# Substitutions in a minibinder against a Pseudomonas RHS repeat protein

A tryptophan, large and aromatic, sits on a loop at the binding site of this RHS repeat domain-containing protein from Pseudomonas. Beyond it run strands bearing leucines, tyrosines and polar side chains. The starting binder was a 65-residue helical miniprotein. All structures were modeled, and the effects on binding are estimates that no experiment has tested.

Target sequence: NCEKQPAHGFLPYEYDQQNRLTAEHQGWGTLRYGYDACGQLQKLRLPDNNRVVFNHAKGGHLATAELNGETLTSHLFKSGQEHQRQQGQLLSHYHYDDQQRLHAHAVTQQDHYLYQRQYDYDKSSNLTRLLDTRKGEHHYHYDPLNRLTRADHSQDLQERFGHDPAGNLLMQNRPGPDIVAGNRLLMQGDYHYDYDAFGNLIRERRGKGHQLVTEYRYDCQH

Starting binder: MKYSPELKASVLQIAEELGQNGIPVSKEELREKVEEIFESLDGEESAEEVIKIVITELFDYLNEQ

Each mutant was made from the best design so far and compared with it. All substitutions were in the binder.

## Leu7 to Met, Gln20 to Arg and Glu64 to Ser

This mutant was computed to be unfavorable and had no reliable pose. Positions 7 and 20, in helix 1, had made no steady target contact. Glu64, in the terminal loop, had formed a salt bridge with target Arg134 and a backbone hydrogen bond to Arg117. Serine cannot supply that charge, a possible cost.

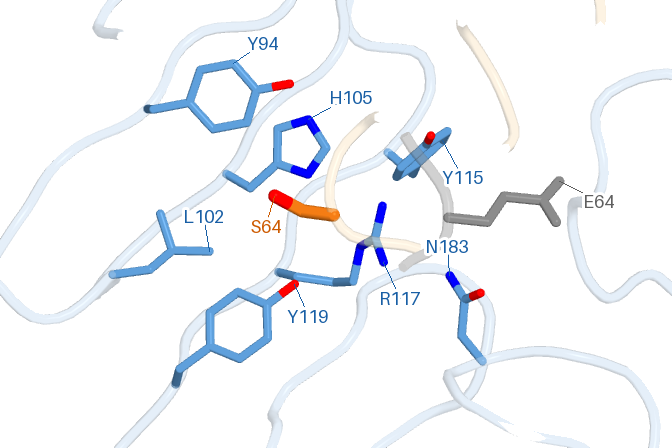
Glu64 to Ser, overlaid on the earlier pose near target Tyr115 and Arg117, with the old side chain gray, the new one orange and target residues blue. Here and below, any dashes link polar atoms that lie close in one sampled model; the discussion ignores those that don't recur across predictions.

## Glu17 to Tyr, Lys52 to Ala, Thr56 to Gln and Asn63 to Thr

Together these were computed to be unfavorable, and the binder's placement became uncertain. Glu17 had rested against target Leu41 and Phe54, while Thr56 only grazed Gln87. In helix 3, Lys52 had paired with target Glu70, and Asn63 had hydrogen-bonded to Ser92. Alanine cannot form the ion pair, and threonine may fall short of the serine.

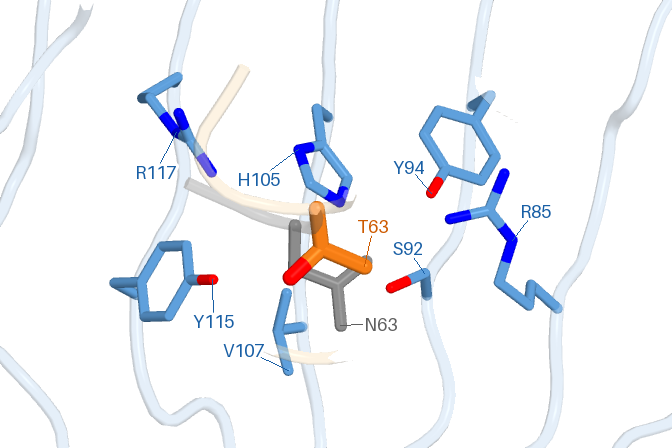
Asn63 to Thr, overlaid on the earlier pose near target Ser92, His105 and Val107.

## Glu48 to Leu and Glu64 to Gln

The pair was computed to be unfavorable, with no dependable pose. Glu48, in helix 3, had lain against target Leu67 and near the like charge of Glu70, so leucine looked chemically reasonable. Any benefit may have been outweighed by neutralizing Glu64, the partner of target Arg134.

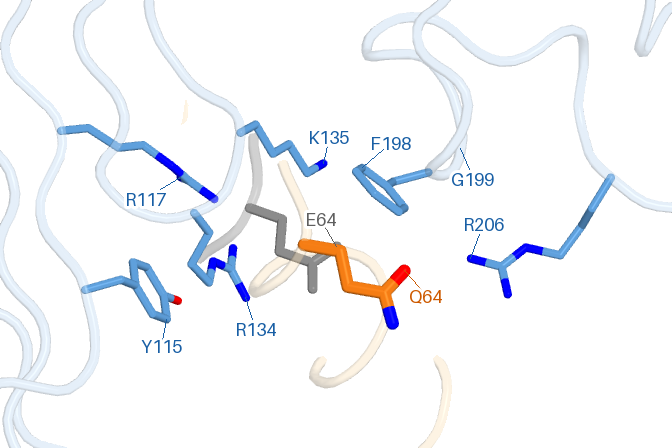
Glu64 to Gln, with target Arg117, Arg134 and Lys135.

## Gly22 to Gln and Asn63 to Glu

The computed effect was unfavorable, and no convincing pose emerged. Gly22, at the end of helix 1, had lacked a steady contact. Asn63 had fitted against target His105 and Val107 while bonding to Ser92, an arrangement the longer, charged glutamate may have disturbed.

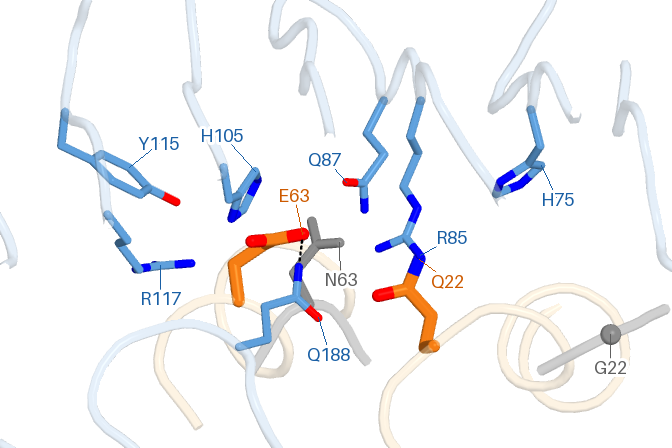
Asn63 to Glu and Gly22 to Gln, with target His75, Arg85, His105 and Arg117.

## Gly22 to Gln, Ile55 to Leu and Asn63 to Glu

This combination was computed to be favorable and became the best design so far. In helix 3, Ile55 had only brushed target Gln87, whereas Leu55 packed against Leu72. Glu63 gave up the Ser92 bond for a salt bridge with target Arg117, and Gln22 remained without a steady partner. The binder shifted, losing Phe59's contact with target Arg85 and Glu64's backbone bond to Arg117.

Leu55 alone separated this mutant from the preceding one, so it made the difference in this background. Its more distant branch point probably suited the nonpolar surface better.

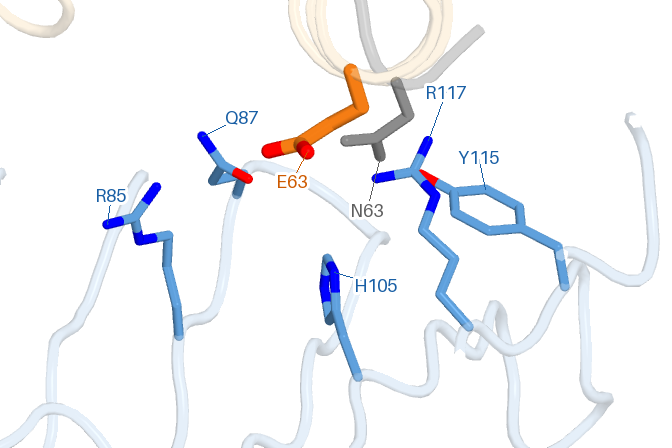
Asn63 to Glu near target Tyr115 and Arg117, with the old binder overlaid on the new pose.

## Ala9 to Trp and Glu48 to Phe

These aromatic replacements were computed to be strongly unfavorable, leaving the pose unresolved. Ala9, in helix 1, had lain against the target's loop tryptophan, Trp28, and Glu48 against Leu67. Either large ring may have crowded an existing fit.

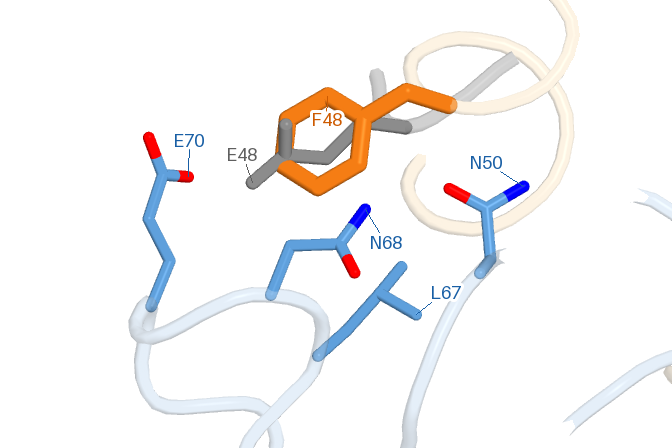
Glu48 to Phe, with target Asn50, Leu67 and Glu70.

## Glu48 to Tyr, Glu64 to Tyr and Gln65 to Asn

A large unfavorable effect was computed, without a trustworthy pose. Gln65 had no steady partner, but Glu64 had been salt-bridged to target Arg134 and backbone-bonded to Lys135. Tyrosine removed that charge, while the other tyrosine again added bulk at a position facing target Leu67.

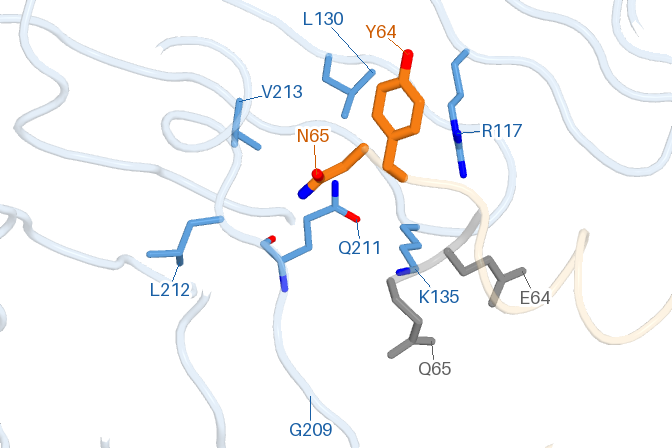
Glu64 to Tyr and Gln65 to Asn, overlaid on the earlier pose near target Arg117 and Lys135.

## Ser10 to Ile, Gln13 to Glu, Phe59 to Leu and Gln65 to Asn

The mutant was computed to be markedly unfavorable and could not be placed reliably. Ser10 had hydrogen-bonded to target Asp48, which isoleucine's side chain cannot do. Gln13 had lain on target Leu31 and Leu44, probably poor neighbors for a charge. Phe59's contact with target Gln87 was also at stake.

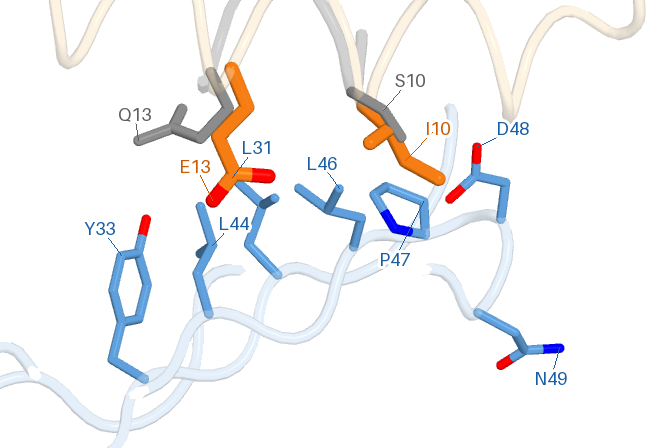
Ser10 to Ile and Gln13 to Glu, overlaid on the earlier pose near target Leu31, Leu44 and Asp48.

## Gln13 to Met, Ile14 to Val, Glu63 to Leu and Glu64 to Arg

This set was computed to be highly unfavorable, with an uncertain pose. The helix 1 substitutions offered nonpolar side chains to target Leu31, Leu44, Leu46 and Val52. The others removed the acidic partners of target Arg117 and Arg134 and added a positive charge, plausibly the greater disruption.

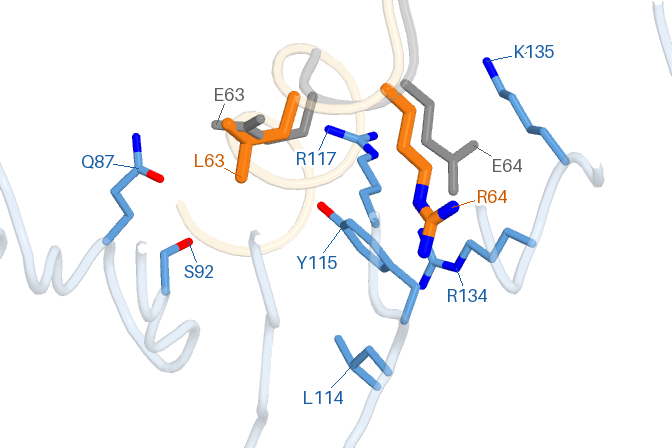
Glu64 to Arg and Glu63 to Leu, overlaid on the earlier pose near target Arg117, Arg134 and Lys135.

## Ala47 to Gln, Lys52 to Ala, Asp60 to Asn and Tyr61 to Trp

These helix 3 substitutions were computed to be strongly unfavorable and yielded no credible pose. Ala47 had scarcely reached target Asn50, and Tyr61 had no steady contact. Lys52 and Asp60 had formed salt bridges with target Glu70 and Arg134, respectively, and losing both may have mattered.

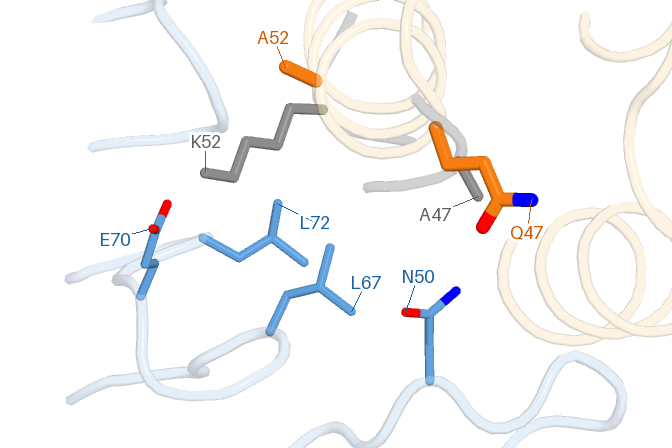
Lys52 to Ala and Ala47 to Gln, overlaid on the earlier pose near target Asn50, Leu67 and Glu70.

## Glu29 to Tyr, Glu36 to Tyr and Lys52 to Arg

The computed outcome was very unfavorable, with no settled pose. The two glutamates, in helix 2, had no steady target contact, and arginine preserved the charge that had paired with target Glu70. The contacts do not explain this result.

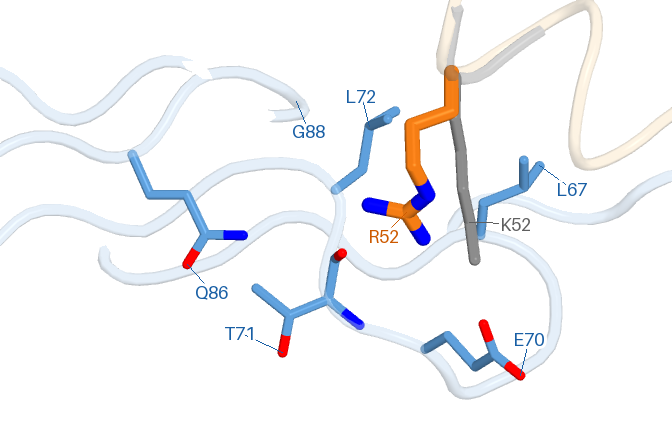
Lys52 to Arg, overlaid on the earlier pose near target Leu67 and Glu70.

## Glu36 to Arg, Glu63 to Ser and Gln65 to Met

Here the effect was computed to be sharply unfavorable, and the pose was doubtful. Of the replaced residues, only Glu63 had steadily engaged the target. Short, neutral serine could not reproduce its salt bridge with target Arg117, a likely contributor.

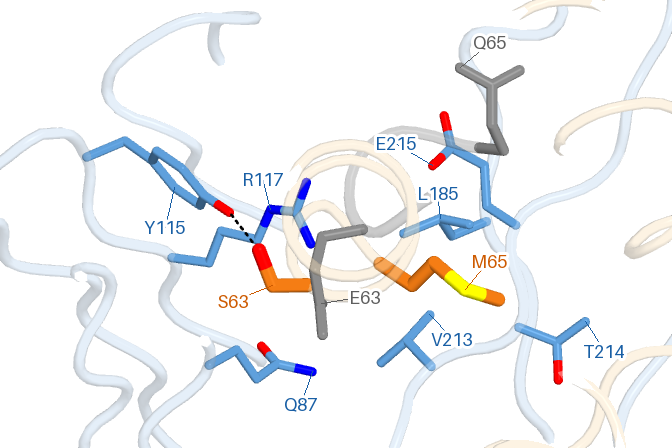
Glu63 to Ser and Gln65 to Met, with target Tyr115 and Arg117.

## Leu7 to Met and Thr56 to Ser

Although conservative, this pair was computed to be strongly unfavorable and lacked a reliable pose. Leu7 had only skimmed target Asp48. Thr56 had hydrogen-bonded to the backbone of target Gln89 and nestled against Gln89 and Leu90. Serine keeps the hydroxyl but lacks the methyl group, which may have supported that fit.

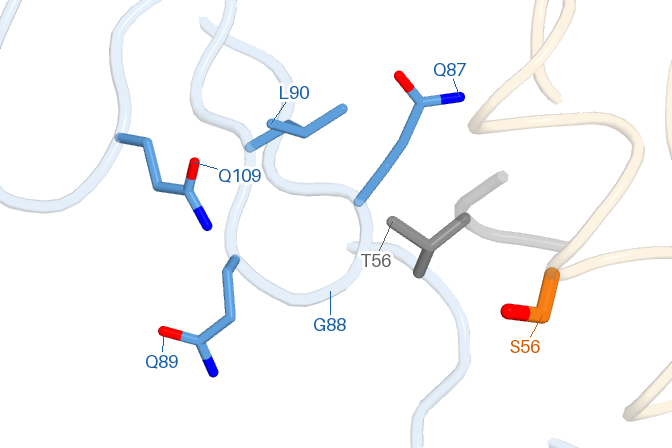
Thr56 to Ser, with target Gly88, Gln89 and Leu90.

## Ile14 to Val and Ile23 to Tyr

This pair was computed to be strongly favorable and was carried forward. Val14 kept the contact with target Leu46 but lost Val52. In the loop after helix 1, where Ile23 had no steady partner, Tyr23 hydrogen-bonded to target Gln87.

As the binder shifted, Ser10 gained a bond to the backbone of target Asp48, Leu18 met target Ala65, and Gln22 met target His75. A smaller side chain and a new polar anchor may have helped helix 1 settle, but their contributions were not separated.

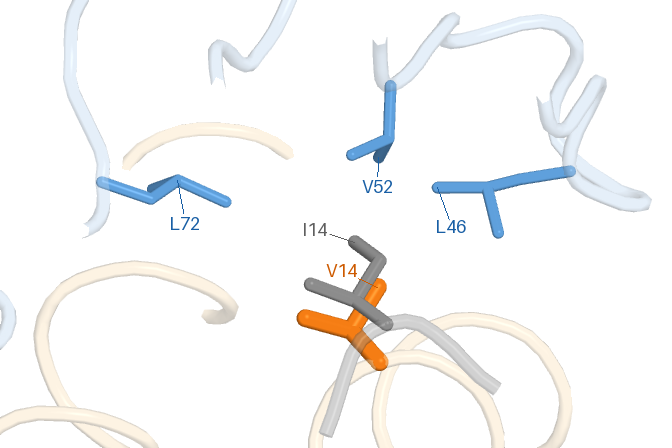
Ile14 to Val, with target Leu46, Val52 and Leu72.

## Leu7 to Met, Glu17 to Ile, Phe59 to Gln and Asp60 to Ile

The mutant was computed to be favorable, and its substitutions were retained. Met7 remained marginal to the interface. Ile17 kept the contacts with target Leu41 and Phe54 without placing a charge against them. Phe59 had leaned on target Thr73 and Gln87, whereas Gln59 hydrogen-bonded to Gln87 and Ser92 and touched Leu90. Ile60 exchanged a salt bridge with target Arg134 for packing on Leu90, Leu114 and Tyr115 and a backbone bond to Arg134. Unlike the earlier asparagine, it offered nonpolar surface in return for the lost charge.

The pose moved again. Leu18 left target Phe54 for Thr73, Gln22 left target His75 to bond with Arg85, and Asn21 lost target Leu62. No single substitution could be credited, although the tolerance of Met7 here pointed toward Ser56 as the earlier liability.

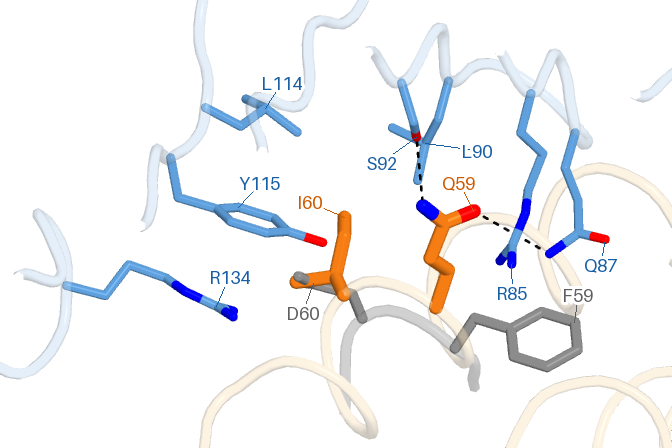
Phe59 to Gln and Asp60 to Ile, with target Gln87, Leu90, Ser92, Leu114 and Tyr115.

## The resulting design and the site's preferences

That mutant was the best overall, computed to be far more favorable than the start, with a confidently modeled interface.

Final binder: MKYSPEMKASVLQVAEILGQNQYPVSKEELREKVEEIFESLDGEESAEEVIKIVLTELQIYLEEQ

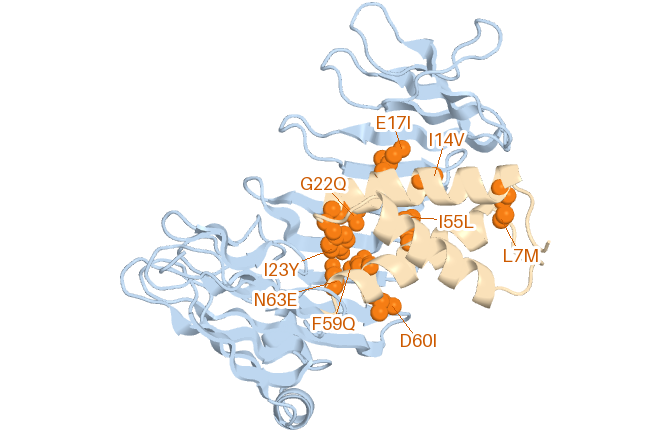
The whole final complex, with the target pale blue, the binder pale orange and side chains that differ from the start as orange spheres.

Along helix 1, the predictions favored a small Ala9 against target Trp28, hydrogen bonding from Ser10 and Gln13 to target Asp48 and Tyr33, and aliphatic residues at 14, 17 and 18 over the nonpolar strands. Polar Gln22 and Tyr23 both ended up bonded to target Arg85.

In helix 3, they favored nonpolar Ile51 against target Leu67 and Leu72, Thr56 at the target's Gln89 loop, an amide at 59 facing Gln87 and Ser92, and nonpolar Ile60 over Leu90, Leu114 and Tyr115. Leu55, which finally rested on target Gln87, had the only isolated benefit. Glutamates at 63 and 64 suited the basic end of the site, with Glu63 ultimately salt-bridged to target Arg85 and Glu64 lying against Arg134 and Lys135.

The predictions argued against removing those glutamates, shrinking Thr56, replacing Lys52 or placing large nonpolar groups at 9 and 48, though each warning came from combined substitutions. Overall, they favored compact aliphatic side chains on the target's nonpolar patches and hydrogen-bonding ones at the polar residues between them.